Substitutions in a minibinder against a Lachnospiraceae DUF1638 protein

The target is a DUF1638 domain-containing protein from Lachnospiraceae.

Target sequence: MSRMIVACKTLKNELNTAMAVCGCSYEIRWIESGLHNFPKKLHNTLQDILDQCVGCDEVLLVMGVCGNSVVGIRTHGFKLVIPRIDDCISLLLGSVAQRRHSSVSGSTYFMTEGWLEGERNIWKEYEYTVNKYGAELGQEIFDTMFQNYRNLALIDTGCYDMKKAIVETQEIAKKLNLTYIQIPGTIDYLIELLSLEWDPERFIIVEPHSSLEMSKCTCQ

Starting minibinder: SIERLVEKVIRDFRKLIRNDKKIDEAEIFYGYYYSMKDVLDLVLAGKLTSKQIDEIIEKLKKKF

This is the structural model for those sequences.
């Protein structure tokens, strides 16, 4: 039984830790961060990677993408396992319900080191927008989109240098007039995926030589 | 004027975002964010009228 992982780069630290905990080592195909904003591009990128997964029996998707972007995805000679979770934040908090509880009293922007190092995060969007449109218009654009956010949350998954991430995130929160909070995260969803015993309430299984039908893409 | 159209874009997107109950979904949030920046780029280039801005806003309301 040979397996491959297809994973979002923002989850690299957590995936590496989960693999070490489970004592497994699979070939990983990485998806660049930021594609979740472009559902058609994400679908096509994922399909292209899956079309290149030859000679394996199972592909594990380490990504929170349950929803319209994965409907119609096709398998070849492998089974595809997809978490029933709509984004990577909910995955790292353990459930959609836990994500909702963690957004207490207002909109919360969530980060890990993966977001801090990634191509797109709240600070990089601010910098880009101010540099492109100037200080006044750039600030107005940013405020229009982010005016309802009150909190900047750093998720402590135990999988990265927390001291460095705290300093960096607190600086961002100060510059953007957001309240810094720290929220415990988990890699339990990743450990469950790597356990190879998939609860149908938490994972979608796409059989070999099949496609994911909309009626079967039920998310939390 | 271009300045008036910029003000209109900001106002119209602010209303659109405030009224969308699905705005907390990342796909929808960033879809609006990049759409607003694309529209502003076209306004600053002198390529959009007030009517065209209205048409874009109506399409965005129906997309989500």
């Amino acid at each position: 039984m040979s397996r491959m992982i297809v994973a979002c780069k923002t989850l690299k630290n957590e995936l590496n830790t989960a693999m070490a905990v489970c004592g497994c080592s699979y070939e990983i195909r990485w998806i660049e961060s930021g594609l979740h904003n472009f559902p058609k591009k994400l679908h096509n990128t994922l399909q292209d990677i899956l079309d290149q997964c030859v000679g394996c029996d199972e592909v594990l998707l380490v990504m929170g993408v349950c929803g319209n972007s994965v409907v119609g995805i096709r398998t070849h000679g492998f089974k595809l396992v997809i978490p029933r979770i709509d984004d990577c934040i909910s995955l790292l908090l353990g459930s959609v319900a836990q994500r909702r509880h963690s957004s207490v009293s207002g909109s919360t922007y969530f980060m890990t080191e993966g977001w801090l190092e990634g191509e797109r995060n709240i600070w990089k969007e601010y910098e880009y927008t101010v540099n492109k449109y100037g200080a006044e218009l750039g600030q107005e654009i940013f405020d229009t989109m982010f005016q309802n956010y009150r909190n900047l949350a750093l998720i402590d998954t135990g999988c990265y240098d927390m001291k460095k991430a705290i300093v960096e995130t607190q600086e961002i929160a100060k510059k953007l007039n957001l309240t810094y909070i720290q929220i415990p995260g988990t890699i339990d969803y990743l450990i469950e995926l790597l356990s190879l015993e998939w609860d149908p309430e938490r994972f979608i299984i796409v059989e070999p030589h099949s496609s994911l039908e909309m009626s079967k893409c039920t998310c939390q | 004027s271009i300045e008036r159209l910029v003000e209109k874009v900001i106002r119209d997107f602010r209303k659109l975002i405030r009224n969308d109950k699905k705005i907390d979904e990342a796909e929808i949030f960033y879809g609006y964010y990049y759409s607003m920046k694309d529209v502003l780029d076209l306004v600053l280039a002198g390529k959009l009228t007030s009517k065209q801005i209205d048409e874009i806003i109506e399409k965005l309301k129906k997309k989500f």

All structures and effects on binding described here come from computational prediction, not from experiments at the bench.

Mutant 1. L44->F enlarges a leucine on the binder's second helix that packs against target Y133. The mutant scores far below the starting design, which remains the incumbent. It has no reliably predicted binding mode, so there are no new contacts to read. Two aromatic rings can pack well together, but a rigid phenyl group may not fit the space that leucine occupies here.

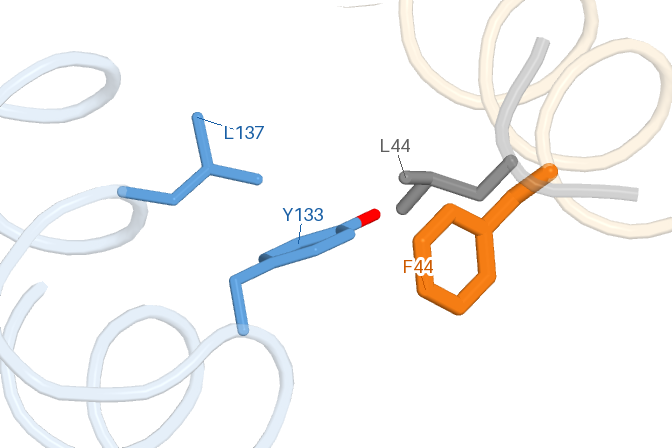
L44->F is superimposed on the earlier pose near target Y133 and L137, with the old side chain gray, the new one orange and target residues blue. Only one of the repeated predictions is pictured each time, with dashes for its possible hydrogen bonds; the discussion ignores those that don't recur across predictions.

Mutant 2. Y33->H alters a second-helix tyrosine that lies against target E125, M145 and F146 and hydrogen-bonds to T129. This one falls far below the incumbent, and its placement on the target is uncertain. Histidine is shorter and more polar, so it probably cannot both cover the hydrophobic residues and reach the threonine.

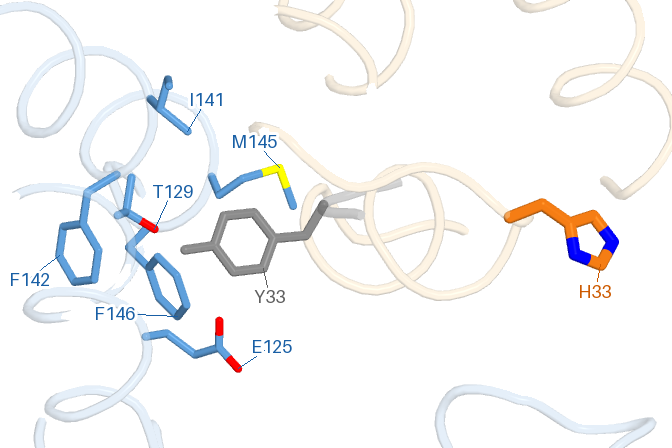
Y33->H is overlaid on the earlier pose among target E125, T129, I141, F142, M145 and F146.

Mutant 3. L44->K puts a flexible, charged side chain in place of the leucine touching target Y133. The result is far below the incumbent, with no trustworthy model of the complex. Lysine can lie along an aromatic ring, but taken with the phenylalanine result, this suggests the site prefers a compact, branched hydrocarbon.

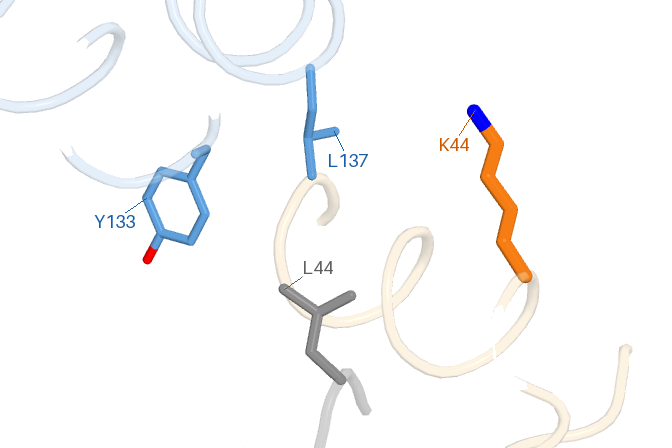
L44->K is shown on the earlier pose beside target Y133 and L137.

Mutant 4. L40->A trims the binder leucine one helical turn before position 44, where it rests on target I141. It scores far below the incumbent, and the prediction settles on no convincing arrangement. A lone methyl group would likely leave a gap over the isoleucine.

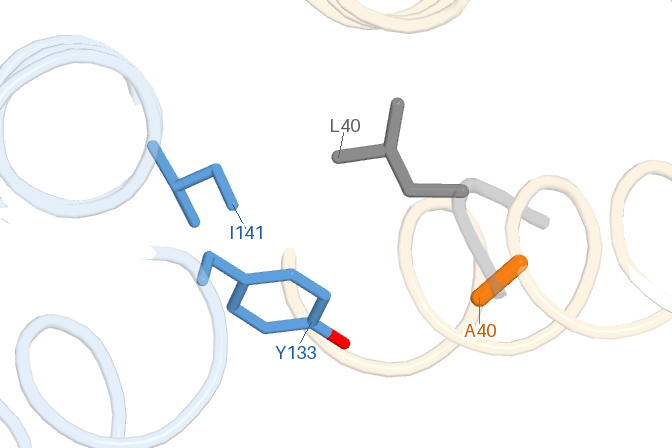
L40->A is placed on the earlier pose with target Y133 and I141.

Mutant 5. L40->H offers target I141 an imidazole ring instead of the same leucine. This mutant also lands far below the incumbent and cannot be docked with confidence. Histidine retains much of the volume, but its flat ring and polar nitrogens are probably a poor match for an aliphatic partner.

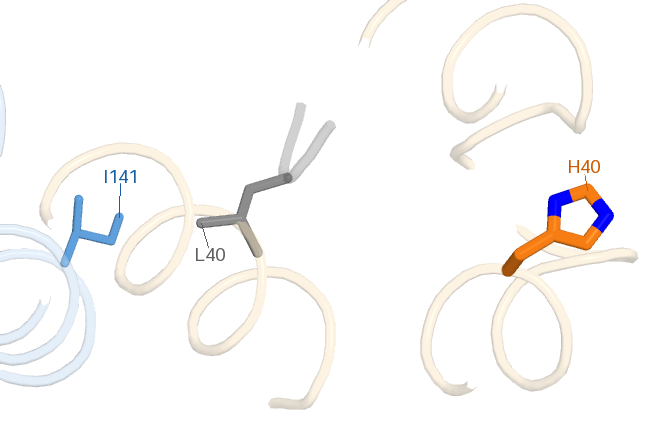
L40->H is superimposed on the earlier pose next to target I141.

Mutant 6. A26->P changes an alanine near the start of the binder's second helix that has no consistent contact with the target. The mutant scores above the starting design and becomes the incumbent. The proline makes no regular contact either, although binder I17 now packs against target T144. The contacts do not clearly explain the gain. Proline is well tolerated in a helix's first turn, and it may steady this one by restricting the backbone.

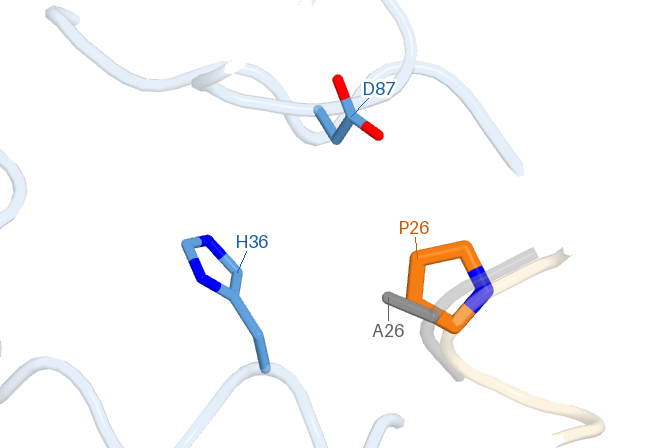
A26->P is shown with target H36 and D87.

Mutant 7. Y30->W, made with P26 in place, enlarges a second-helix ring that leans on target N37. It scores about level with the incumbent and is not kept. The tryptophan still packs against N37, now hydrogen-bonds to it, and also reaches target E125. There seems to be room for an indole, but the extra contacts bring no predicted advantage.

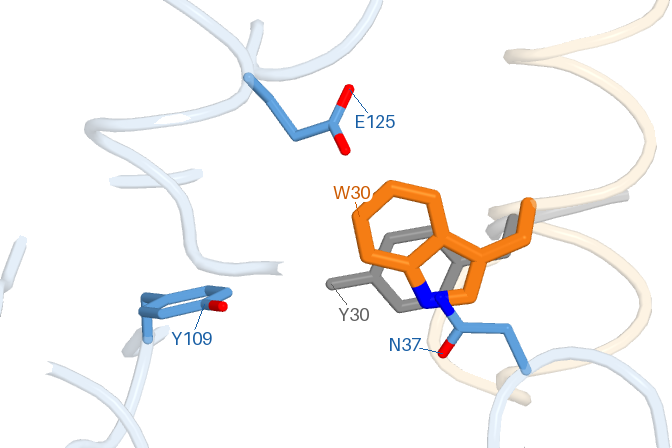
Y30->W is shown with target N37, Y109 and E125.

Mutant 8. L40->F substitutes a larger hydrophobic residue for the leucine on target I141. The outcome is far below the incumbent. The phenylalanine touches both I141 and target Y133, and elsewhere binder R14, Y33 and Y34 gain packing with target T144, F146 and R120, respectively. Those additions do not account for the drop. Perhaps the ring is too bulky to let the helix seat comfortably, which would make shape as important here as hydrophobicity.

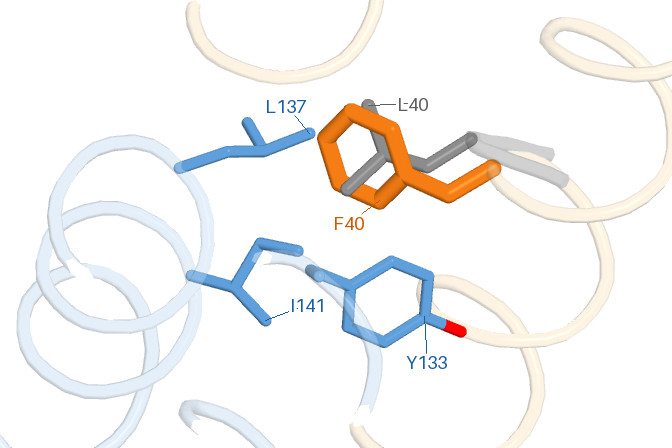
L40->F is shown with target Y133, L137 and I141.

Mutant 9. M36->A shortens a second-helix methionine that spans target I141, T144 and M145. This scores far below the incumbent. The alanine retains only M145, the binder shifts on the target, and binder I17 loses its contact with T144. Methionine's long, adaptable side chain probably fills the space among these residues and helps hold the binder in register.

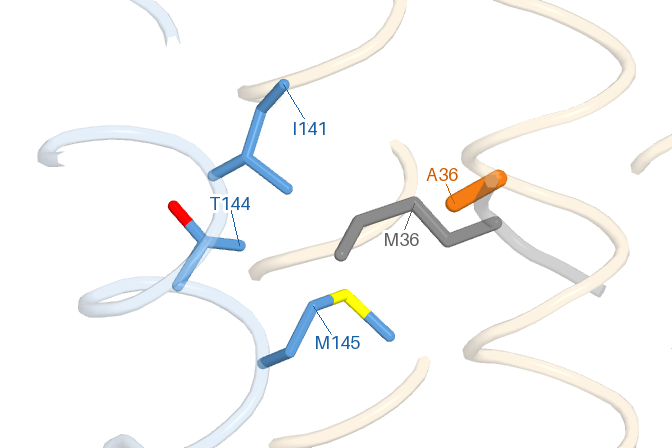
M36->A is shown with target I141, T144 and M145.

Mutant 10. D24->Y replaces an aspartate in the loop between the binder's helices, where it makes no lasting target contact. It scores above the incumbent and takes over, so the design now carries Y24 and P26. The tyrosine packs against target S107, N148 and Y149 and hydrogen-bonds to S107 and the backbone of N148, while binder I17 gives up its contact with T144. The likely benefit is that an idle loop position now extends the interface, with both a ring and a hydroxyl to offer the target's loops.

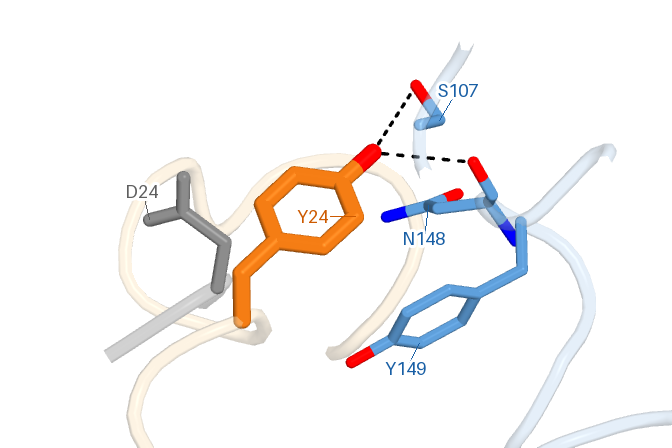
D24->Y is shown with target S107, N148 and Y149.

Mutant 11. L42->K introduces a charge at a second-helix position with no regular target partner. The score is essentially unchanged, and the incumbent stays. The lysine does not engage the target either. This position presumably faces solvent, where either helix-friendly residue will serve.

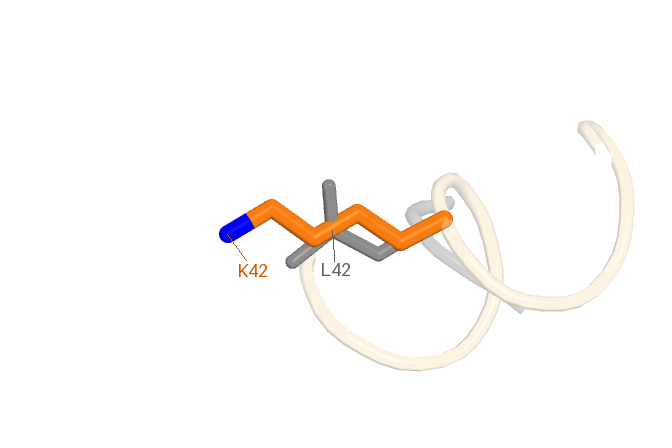
L42->K is shown with no target residue near enough to draw.

Mutant 12. Y24->K exchanges the binder's loop tyrosine, which contacts target S107, N148 and Y149, for lysine. The mutant comes in below the incumbent. Lysine holds on to none of those partners, and although binder I17 regains target T144, binder Y33 loses I141 and F142. A long side chain with a hydrogen-bond donor is apparently not enough without the ring's rigid packing surface.

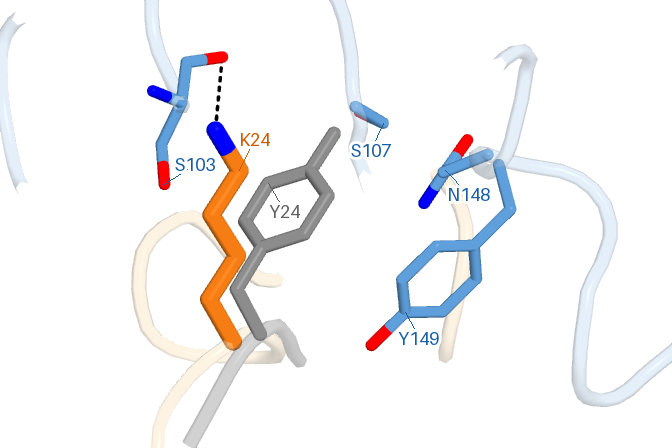
Y24->K is shown with target S103, S107, N148 and Y149.

Mutant 13. Y32->A removes a second-helix ring that lies against target M145. It scores far below the incumbent. The alanine only grazes M145, and binder Y24 loses its packing on target Y149 along with its hydrogen bonds to S107 and the N148 backbone. Y32 may therefore have two jobs, covering the methionine and supporting the loop that presents Y24.

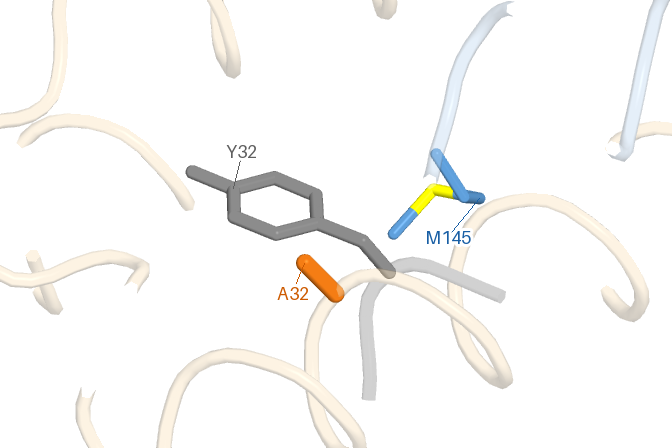
Y32->A is shown with target M145.

Mutant 14. Y24->W presents a larger aromatic group where the tyrosine meets target S107, N148 and Y149. This scores below the incumbent. The tryptophan finds no stable contact. Binder I10 and I17 pick up target E140 and T144, while binder Y33 again loses I141 and F142. Since neither lysine nor tryptophan replaces tyrosine, the site probably depends on a ring of that size with a hydroxyl at its tip.

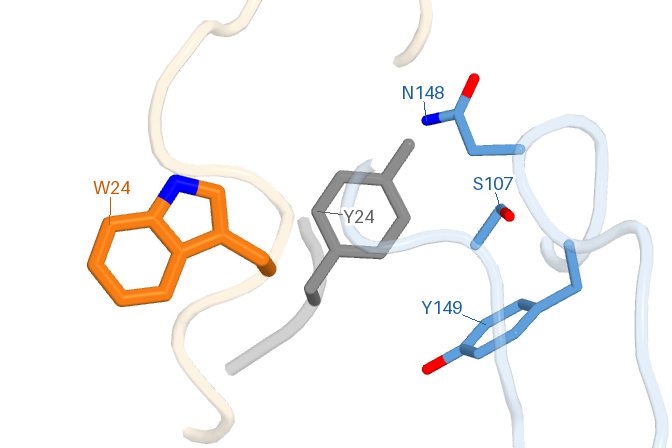
Y24->W is shown with target S107, N148 and Y149.

Mutant 15. L40->V puts a shorter, beta-branched residue in place of the leucine against target I141. It falls below the incumbent, though not by the wide margin seen with the other substitutions here. Valine touches target Y133 and I141. Binder I10 moves from target L137 to I141, I17 gains T144, and Y24 loses both hydrogen bonds. Across alanine, histidine, phenylalanine and valine, the simplest reading is that the site wants an aliphatic side chain of leucine's size and shape.

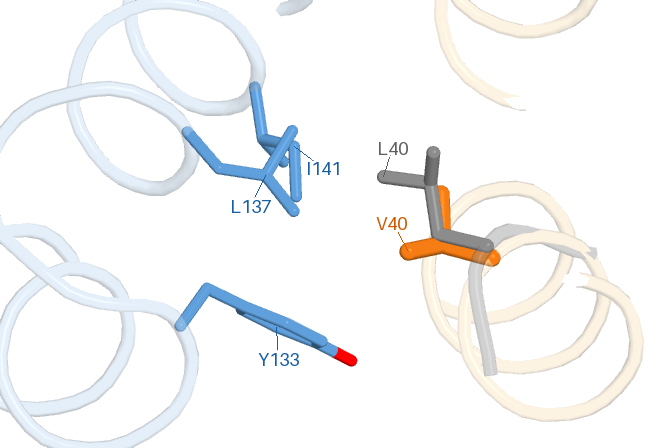
L40->V is shown with target Y133, L137 and I141.

Mutant 16. I23->L moves the branch point of a binder loop residue that packs against target N148. The mutant scores below the incumbent. Leucine makes only glancing contact with target M145 and N148, and the neighboring binder Y24 loses its hydrogen bonds. Binder I10 also trades target L137 for E140, and I17 gains T144. Isoleucine's beta branch may help hold the loop in the conformation that Y24 needs.

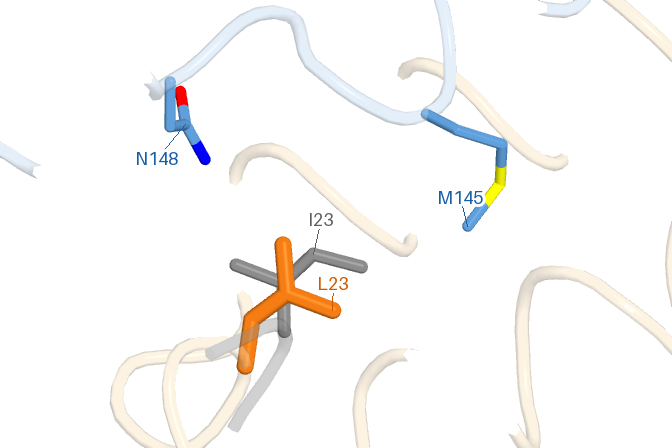
I23->L is shown with target M145 and N148.

Mutant 17. F13->M changes a ring on the binder's first helix that only brushes target T144 and Q147. The result is below the incumbent. Methionine keeps a faint contact with T144 and binder I10 gains target E140, but binder Y24 loses both its packing and its hydrogen bond with S107. With so little direct contact, F13 probably contributes through the binder's own packing, which positions the loop.

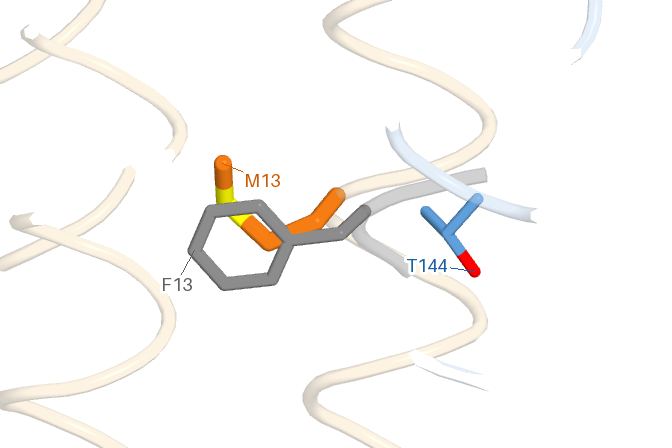
F13->M is shown with target T144.

Mutant 18. Y30->W is tried again, now alongside Y24 and with binder Y30 touching target N37 and I122. It scores on a par with the incumbent, which is retained. Tryptophan preserves both contacts and adds target E125, while binder R14 gains packing with T144. As before, the position appears to accept either ring without preference.

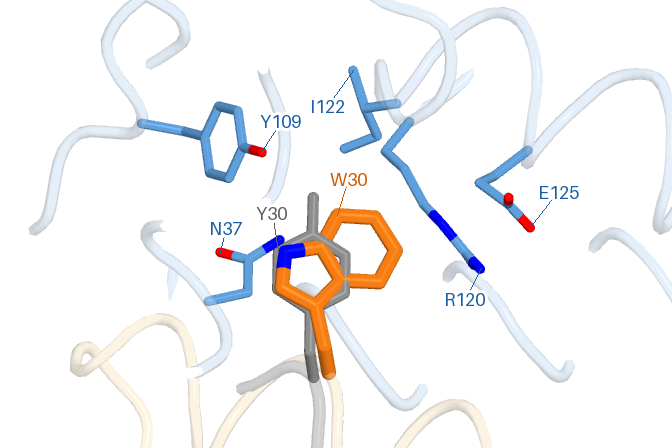
Y30->W is shown with target N37, Y109, R120, I122 and E125.

The best design is mutant 10, which carries D24->Y/A26->P. It scores far above the starting design, and its interface is predicted with confidence.

Final minibinder: SIERLVEKVIRDFRKLIRNDKKIYEPEIFYGYYYSMKDVLDLVLAGKLTSKQIDEIIEKLKKKF

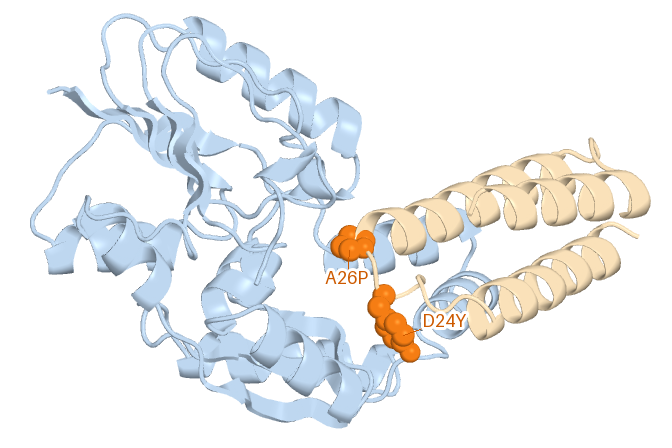
The final complex is shown with the target pale blue, the binder pale orange and the side chains that differ from the start as orange spheres.

The predictions favor a binder whose second helix fits closely against the target's hydrophobic surface at Y133, I141 and M145. That fit calls for a long, flexible methionine at binder position 36, leucines at 40 and 44, and tyrosines at 32 and 33, with Y33 also hydrogen-bonding to target E125 and T129. Binder K37 and D41 form salt bridges with target E125 and K132, and binder F29 packs against I122, M145, F146 and Y149. On the first helix, V6, I10, R14 and I17 add contacts from target L137 to N148. None of these last seven binder positions is varied, so their importance rests on the modelled contacts alone.

Around the binder's loop, the predictions favor tyrosine at 24 to meet target S107, N148 and Y149, and proline at 26, with I23, F13 and Y32 apparently holding the tyrosine in place. Position 30 accepts tyrosine or tryptophan, and 42 accepts leucine or lysine. They disfavor trimming 32, 36 or 40, putting histidine at 33 or 40, phenylalanine at 40 or 44, or lysine at 44, and making even conservative substitutions that disturb Y24.